The target is the ADP-ribose pyrophosphatase YjhB, of the NUDIX family.

Target sequence: MTATPASFPVSVKGVAVRDGRVLLLRNERSEWELPGGRIERGESPEECLVREVAEETGWRVRAGPILDSWIYHIAAVDRSVFVVTYGCHPDDCGDPVASHEHNDIGLFSPAEAADLHMPDGYKHSIGRWFTMLSGDSNRDRS

Starting binder sequence: DEEEEEILKRVLKNLKEGDIDNIEEELKKIPKFDKSMRKIILLAVKQVKDLGIEKVKVNPYVVQIITKEGPIVFRLVDLKNV

Computed backbone of the complex, before any changes:
């Protein structure tokens, strides 16, 4: 009962946007999530991100900037994870294809993503990346 | 090692003083960390700073943060498969 928050695995996740839509996966809990996972020995966080996105979706991406980080408590399994999200730049790849680990995959506009059954932290990261991408194209520094 | 421990003591001092720029400079002195992993270490430290950080221990796989409310560990790398 006195659960001590002693240890958190780090998970890196990627916000990959193509043609104004973000790439998301649907997990076994029927929740939408960003692709990503755990860093393996011998790889950098960015290498992990690139590998995980390719394994889970078939997309090649380049890692961009860190967007956010927080401790995400997964109530369904009573586990907590330190999530670090990155912006991602996909190459000219074909349609994404989910691996066996996920029930569905999709490309969603920001408005569609905001309505999905998905943790708020992922929605916030998606919003940050779209804002940053829009700012780059607008030349909003004067 | 002893050099790394001294660097981490300066990181803790800079964190308490709110000097983020000096924290990254101190972490650069530990050659085991790449640039990207240093950023994640900083984020983990910031995540728990309000708990009263007393000591920070790092290696390439783990950040251990001793707080007034007990130790907190961030497992940077998945080491389970051998």
């Amino acid at each position: 009962m006195t659960a001590t928050p002693a240890s958190f695995p780090v998970s890196v996740k990627g916000v990959a946007v193509r043609d104004g839509r973000v790439l998301l996966l649907r997990n076994e809990r029927s929740e939408w999530e960003l692709p990503g996972g755990r860093i393996e020995r011998g790889e950098s966080p960015e290498e992990c991100l690139v590998r995980e996105v390719a394994e889970e979706t078939g997309w090649r991406v380049r890692a961009g900037p860190i967007l956010d980080s927080w401790i995400y408590h997964i109530a369904a399994v009573d586990r907590s994870v330190f999530v670090v999200t990155y912006g991602c730049h996909p190459d000219d790849c074909g349609d994404p294809v989910a691996s066996h680990e996920h029930n569905d995959i999709g490309l969603f506009s920001p408005a569609e993503a905001a309505d999905l059954h998905m943790p708020d932290g992922y929605k916030h990261s998606i919003g940050r990346w779209f804002t940053m991408l829009s700012g780059d194209s607008n030349r909003d520094r004067s | 090692d002893e050099e790394e421990e001294e660097i981490l003591k300066r990181v803790l001092k800079n964190l308490k003083e709110g000097d983020i720029d000096n924290i990254e400079e101190e972490l650069k002195k530990i050659p085991k960390f790449d640039k990207s992993m240093r950023k994640i270490i900083l984020l983990a430290v910031k995540q728990v700073k309000d708990l009263g950080i007393e000591k920070v221990k790092v290696n390439p796989y783990v950040v251990q943060i001793i707080t007034k409310e007990g130790p907190i560990v961030f497992r940077l790398v998945d080491l389970k498969n051998v």

All structures and binding outcomes described here are computational predictions, not measurements.

## Round 1: positions 36, 40, 75 and 78

The binder receives asparagine in place of Ser36, glutamate for Ile40, phenylalanine for Arg75 and methionine for Asp78. On the target, Ser36 hydrogen-bonds to Glu46 and Tyr86, Ile40 rests on Pro45 and Val84, Arg75 bonds to Ser7, and Asp78 meets Arg38 and Ile39. The set is predicted to be severely damaging. No reliable complex emerges; a charge on the nonpolar patch beneath position 40 is one plausible cause.

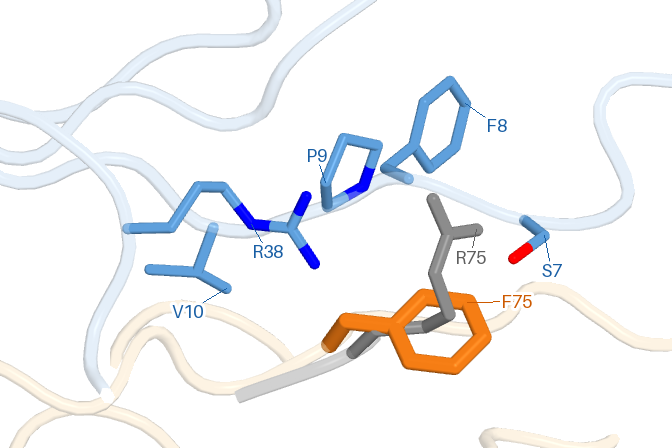
Phenylalanine in place of Arg75, overlaid on the earlier pose, with the old side chain gray, the new one orange and target Ser7, Phe8 and Pro9 blue. These views use one predicted model apiece and draw its polar contacts as dashes; some don't hold up in repeat predictions, and the text doesn't count them.

## Round 2: positions 73 and 76 to 78

Methionine replaces Val73, asparagine Leu76, glutamine Val77 and isoleucine Asp78. Val73 pairs with the target backbone at Ala6 and Phe8, while the other three lie along target residues 38 to 41, Leu76 only loosely. Binding is predicted to weaken sharply. The model cannot place this binder with confidence, leaving the cause unresolved.

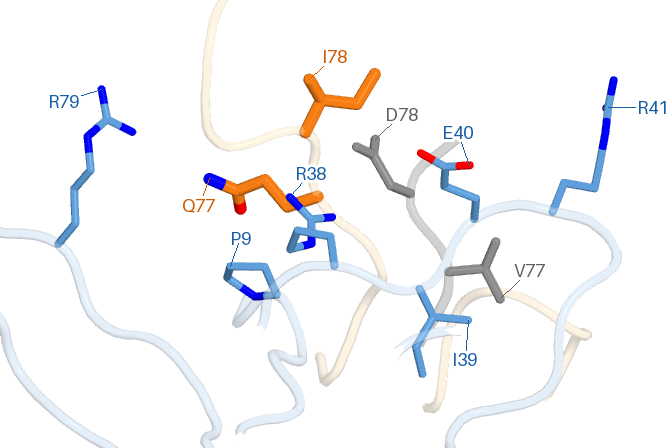
Glutamine 77 and isoleucine 78, overlaid on the earlier pose, beside target Arg38 to Arg41.

## Round 3: positions 43, 75, 77 and 79

Asparagine stands in place of Leu43, histidine of Arg75, glycine of Val77 and aspartate of Leu79. Leu43 covers target Ile66, Ser69 and Phe82, Arg75 leans on Pro9, Val77 spans Ile39 to Arg41, and Leu79 grazes Arg41. These mutations are predicted to be highly damaging. Asn43 bonds to target Ser69 and Asp79 forms a salt bridge with Arg41, but the lost packing at 43, 75 and 77 probably outweighs both.

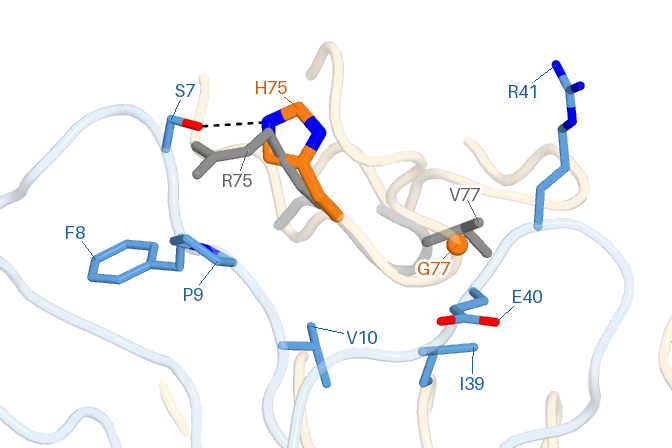
Histidine 75 and glycine 77 near target Ser7 to Val10 and Ile39 to Arg41.

## Round 4: positions 47, 71, 74 and 75

Glycine replaces Gln47, leucine Pro71, valine Phe74 and tyrosine Arg75. Gln47 and Phe74 share target Phe82, Pro71 skims Pro5, and Arg75 pairs with Phe8 and Val10. A large weakening of binding is predicted. The binding position becomes uncertain, perhaps because two side chains around target Phe82 shrink at once.

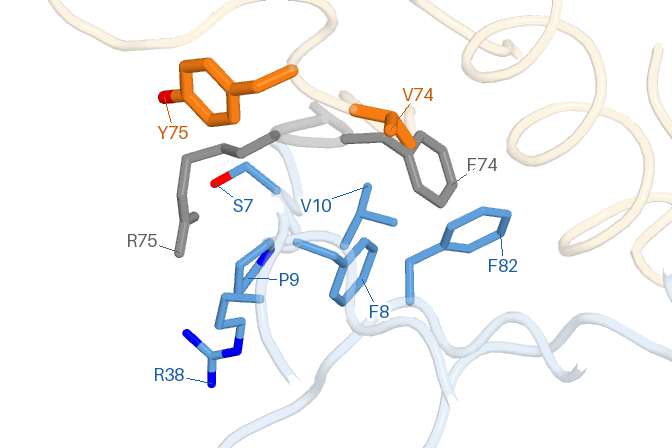
Tyrosine 75 and valine 74 with target Phe8, Pro9 and Phe82.

## Round 5: positions 39 and 73

The binder takes glutamate in place of Lys39, which touches target Ile66, and glutamine in place of Val73, which lies against Ser7. The pair is predicted to be advantageous and becomes the best design so far. Glu39 keeps its contact, and Gln73 adds a hydrogen bond to target Ser7 while preserving the backbone pairing. That bond may help, though neither mutation is tested alone.

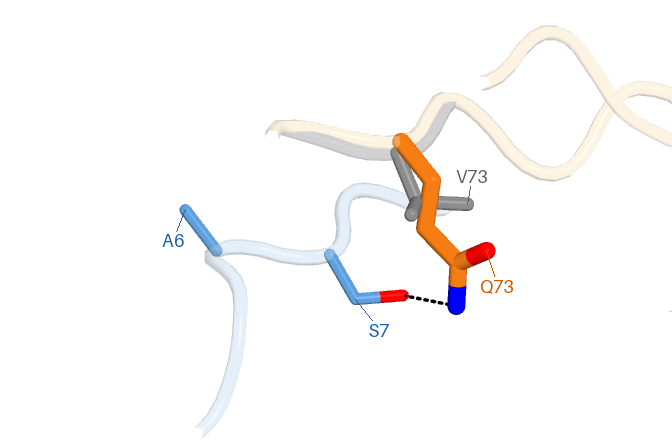
Glutamine in place of Val73 beside target Ala6 and Ser7.

## Round 6: positions 39, 47, 76 and 78

Glycine replaces Glu39, glutamate Gln47, valine Leu76 and serine Asp78. On the target, these residues respectively meet Ile66, cover Ile71 and Phe82, brush Val10, and bond to the Ile39 backbone. Predicted binding is much weaker. The binder shifts, and although Val76 gains packing, Gly39 leaves target Ile66, Glu47 leaves Ile71 and Ser78 loses the backbone bond. Several anchors seem to loosen together.

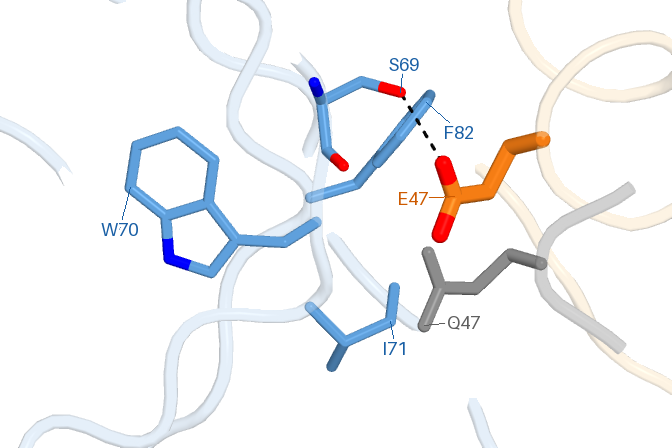
Glutamate in place of Gln47 near target Ser69, Ile71 and Phe82.

## Round 7: positions 47 and 72

Glutamate goes in place of Gln47, on target Ile71 and Phe82, and phenylalanine in place of Ile72, on Phe8. The combination is predicted to be damaging. Both keep their partners and Phe72 also reaches target Ala6, so the contacts offer no explanation.

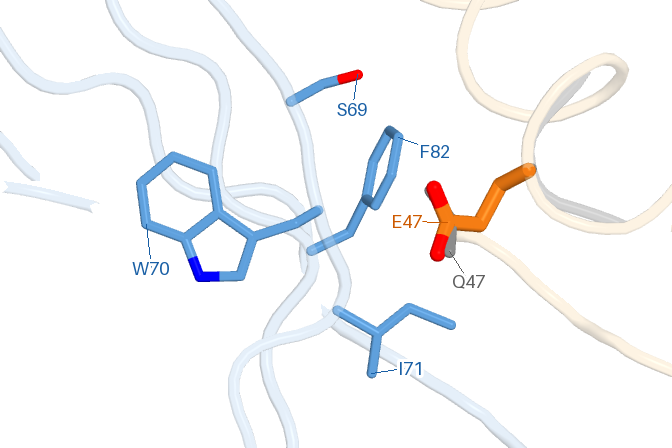
Glutamate 47 with target Ile71 and Phe82.

## Round 8: positions 7, 61, 75 and 76

Methionine replaces Ile7, glutamate Tyr61, valine Arg75 and arginine Leu76. Only Arg75, on target Ser7 and Pro9, has substantial contacts; the others lightly touch Arg41 or Ile39. The mutations are predicted to weaken binding. Val75 retains its backbone bonds but loses the side-chain contacts, and the binder's helix slackens against target Pro45 and Val84. Either loss could contribute.

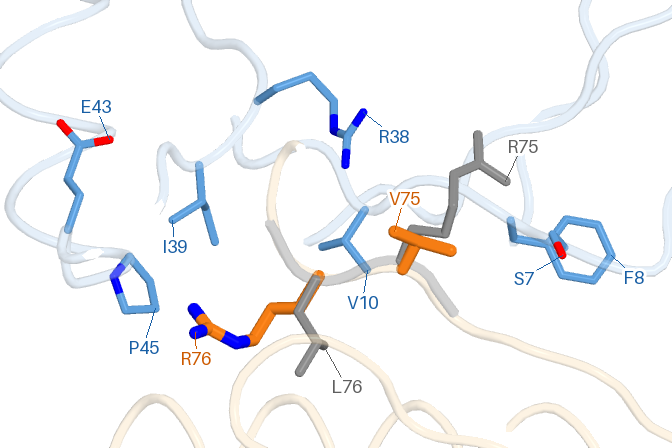
Valine 75 and arginine 76 near target Ser7, Val10 and Arg38.

## Round 9: positions 37, 40, 44 and 78

Valine appears in place of Met37, Ile40 and Ala44, and histidine in place of Asp78. The first two press on target Pro45, Ala44 just reaches Phe82, and Asp78 meets Arg38. This is predicted to be strongly damaging. Val44 gains packing and His78 keeps its contacts, but Val37 nearly leaves target Pro45 and Val40 loses Val84, suggesting that the shorter side chains underfill this surface.

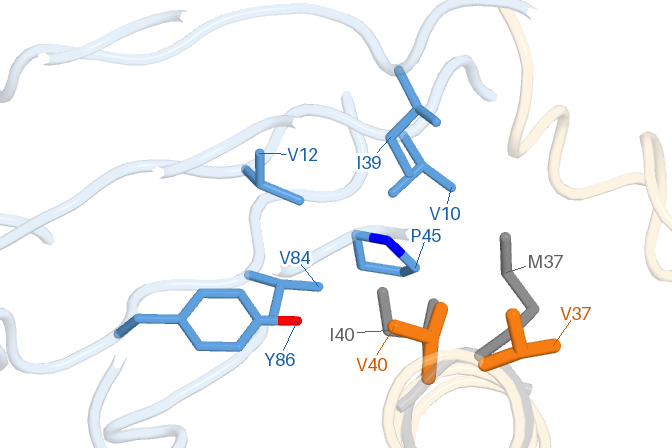
Valines 37 and 40 facing target Pro45 and Val84.

## Round 10: positions 44 and 75

Aspartate replaces Ala44, at the edge of target Phe82, and leucine replaces Arg75, the partner of target Ser7. The pair is predicted to weaken binding greatly. No dependable arrangement is found. A carboxylate beside an aromatic ring is probably costly, and leucine has no side-chain group to bond to serine.

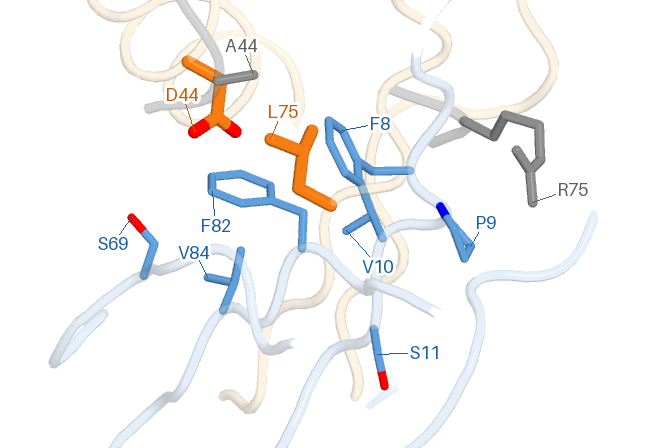
Leucine 75 and aspartate 44, overlaid on the earlier pose, with target Pro9 and Phe82.

## Round 11: positions 47, 72, 73 and 75

The round 7 mutations, glutamate for Gln47 and phenylalanine for Ile72, return with isoleucine in place of Gln73 and glutamate in place of Arg75. Both Gln73 and Arg75 bond to target Ser7. The set is predicted to be tolerated, with no clear gain, and is not kept. Ile73 gives up its Ser7 bond while Glu75 retains one. The two additions appear to offset the round 7 penalty, possibly by removing a positive charge near target Arg38.

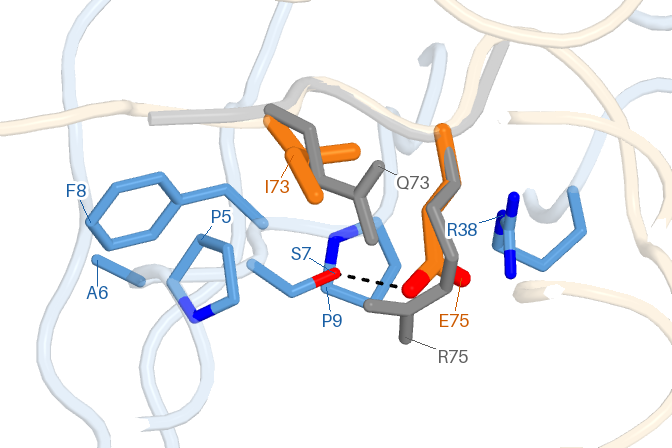
Glutamate 75 and isoleucine 73 near target Ser7 and Arg38.

## Round 12: positions 18, 32, 73 and 75

Leucine replaces Gly18 and glutamate Lys32, both without steady target contact. Valine returns in place of Gln73, and glutamine replaces Arg75, both partners of target Ser7. These mutations are predicted to strengthen binding, giving a new best design so far. Gln75 keeps the Ser7 bond, adds packing on target Phe8 and removes the like charge near Arg38. It is a plausible contributor, although Leu18 and Glu32, still out of contact, could act indirectly. The Gln73 bond appears dispensable.

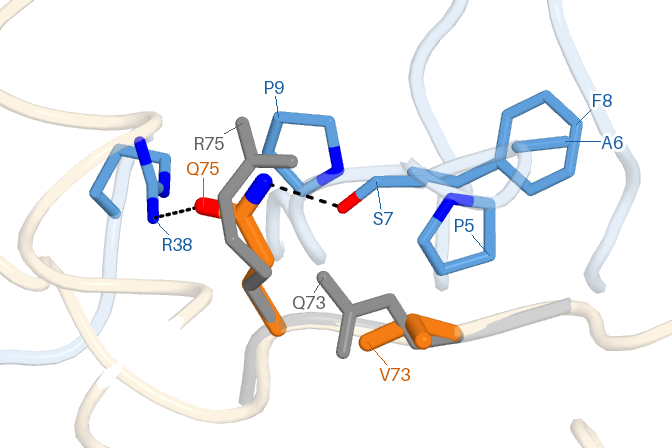
Glutamine 75 and valine 73 with target Ser7, Phe8 and Arg38.

## Round 13: positions 40 and 47

Leucine is put in place of Ile40, now on target Val10, Pro45 and Val84, and methionine in place of Gln47, on Ile71 and Phe82. Both together are predicted to be tolerated, and the best design so far stands. Leu40 loses target Val84 while Met47 gains Trp70, perhaps an even trade in packing.

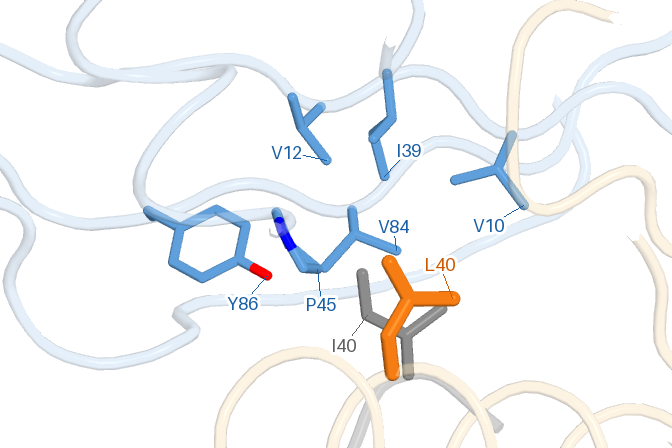
Leucine in place of Ile40 among target Val10, Pro45 and Val84.

## Round 14: positions 4 and 72

Lysine replaces Glu4, which has no steady partner, and valine replaces Ile72, on target Phe8. Predicted binding is essentially unchanged, and neither is retained. Lys4 approaches target Arg79 without evident cost, and Val72 seems large enough, since it still reaches Phe8.

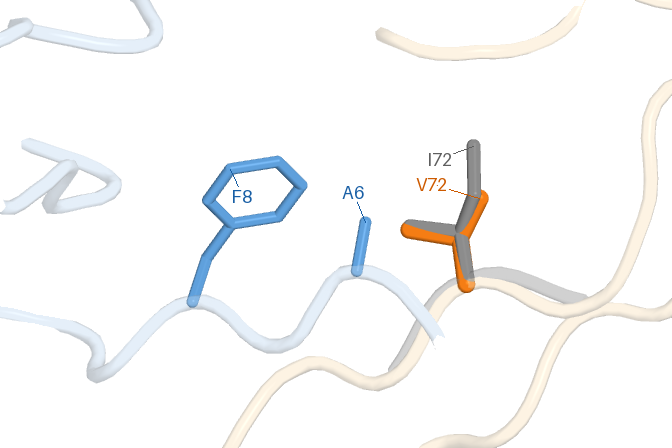
Valine in place of Ile72 beside target Ala6 and Phe8.

## Round 15: positions 76 and 77

The binder gains phenylalanine in place of Leu76, loosely beside target Val10 and Ile39, and tryptophan in place of Val77, on Ile39 to Arg41. The change is predicted to be damaging. Phe76 adds no packing, Trp77 loses target Glu40 and a backbone bond to Arg38, and binder Asp78 loses its bond to Ile39. The large rings probably disturb the loop's fit.

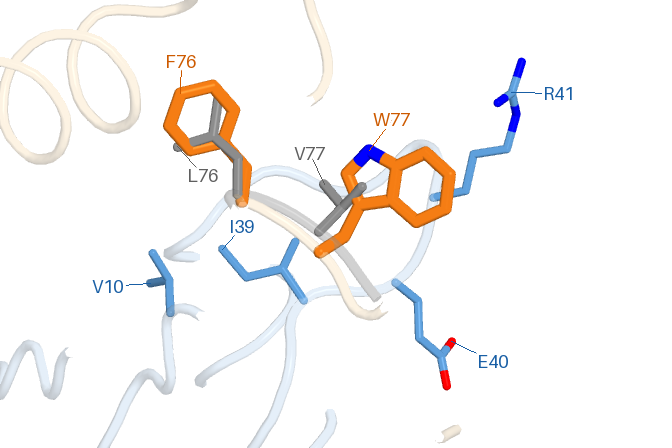
Tryptophan 77 and phenylalanine 76 near target Val10 and Ile39 to Arg41.

## Round 16: positions 43, 74, 75 and 78

Glutamine replaces Leu43, leucine Phe74, methionine Gln75 and tyrosine Asp78. Leu43 and Phe74 share target Phe82, Gln75 bonds to Ser7, and Asp78 meets Arg38. Binding is predicted to weaken. Leu74 and Tyr78 preserve the old contacts, but Met75 loses the Ser7 bond, and Gln43 trades target Ile66 and Phe82 for a bond to Ser69. As in round 3, that trade looks unfavorable.

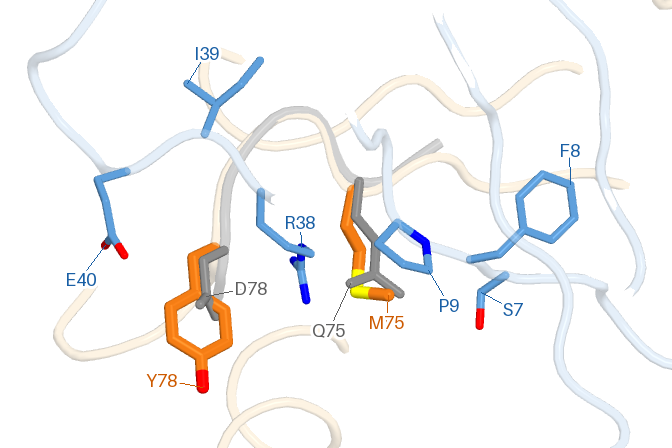
Methionine 75 and tyrosine 78 with target Ser7, Pro9 and Arg38.

## Round 17: positions 47 and 77

Glutamate stands in place of Gln47, on target Ile71 and Phe82, and threonine in place of Val77, on Ile39 to Arg41. The pair is predicted to be tolerated without improvement and is not adopted. Glu47 adds a bond to the target Ile71 backbone. Thr77 loses Glu40 and Arg41 but holds Arg38 and Ile39, perhaps because its shape resembles valine.

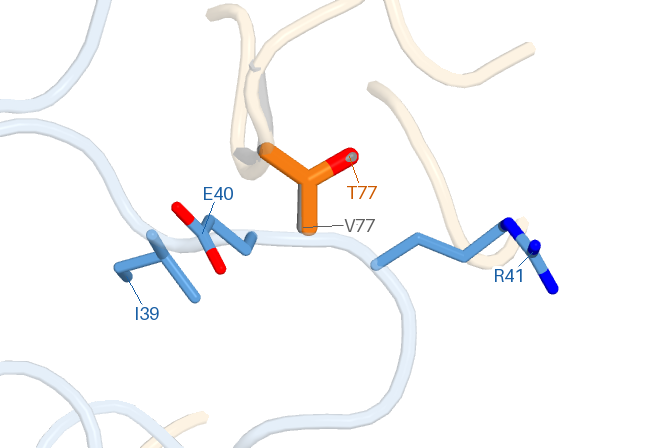
Threonine in place of Val77 beside target Ile39 to Arg41.

## What the predictions favor

The best design overall comes from round 12. It differs from the start by Leu18, Glu32, Glu39 and Gln75, and is predicted to bind far better, with a confidently modelled interface.

Final binder sequence: DEEEEEILKRVLKNLKELDIDNIEEELKKIPEFDKSMREIILLAVKQVKDLGIEKVKVNPYVVQIITKEGPIVFQLVDLKNV

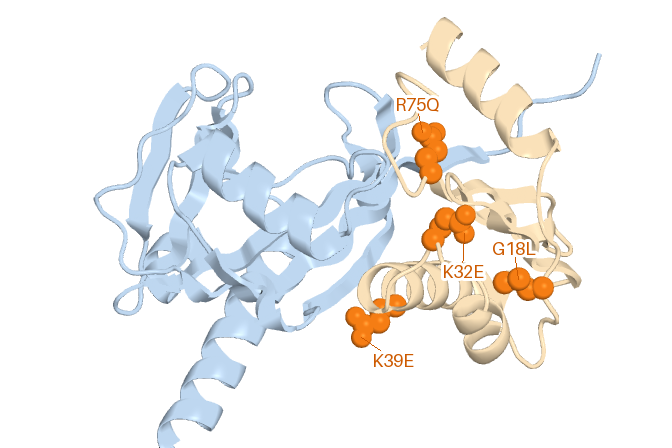
The final complex, target pale blue and binder pale orange, with side chains that differ from the start as orange spheres.

The predictions favor a binder strand whose residues 73 and 75 pair with the target backbone at Ala6, Phe8 and Val10, with nonpolar residues at 72 and 74 covering Phe8. Position 75 appears best served by glutamine or perhaps glutamate, which bond to target Ser7 without a positive charge near Arg38. The following loop favors a compact, branched residue at 77 and intact backbone bonds to target Arg38 and Ile39.

On the binder's helix, the favored pattern is serine at 36 for target Tyr86, sizeable nonpolar side chains at 37, 40 and 43 over Pro45, Val84, Ile66 and Phe82, and alanine at 44. Position 47 accepts glutamine, methionine or, in some combinations, glutamate. Although the mutations come in groups, the predictions argue against charges at 40 or 44, polar residues at 43, shortening both 37 and 40, hydrophobic side chains at 75, and large rings at 76 and 77 together.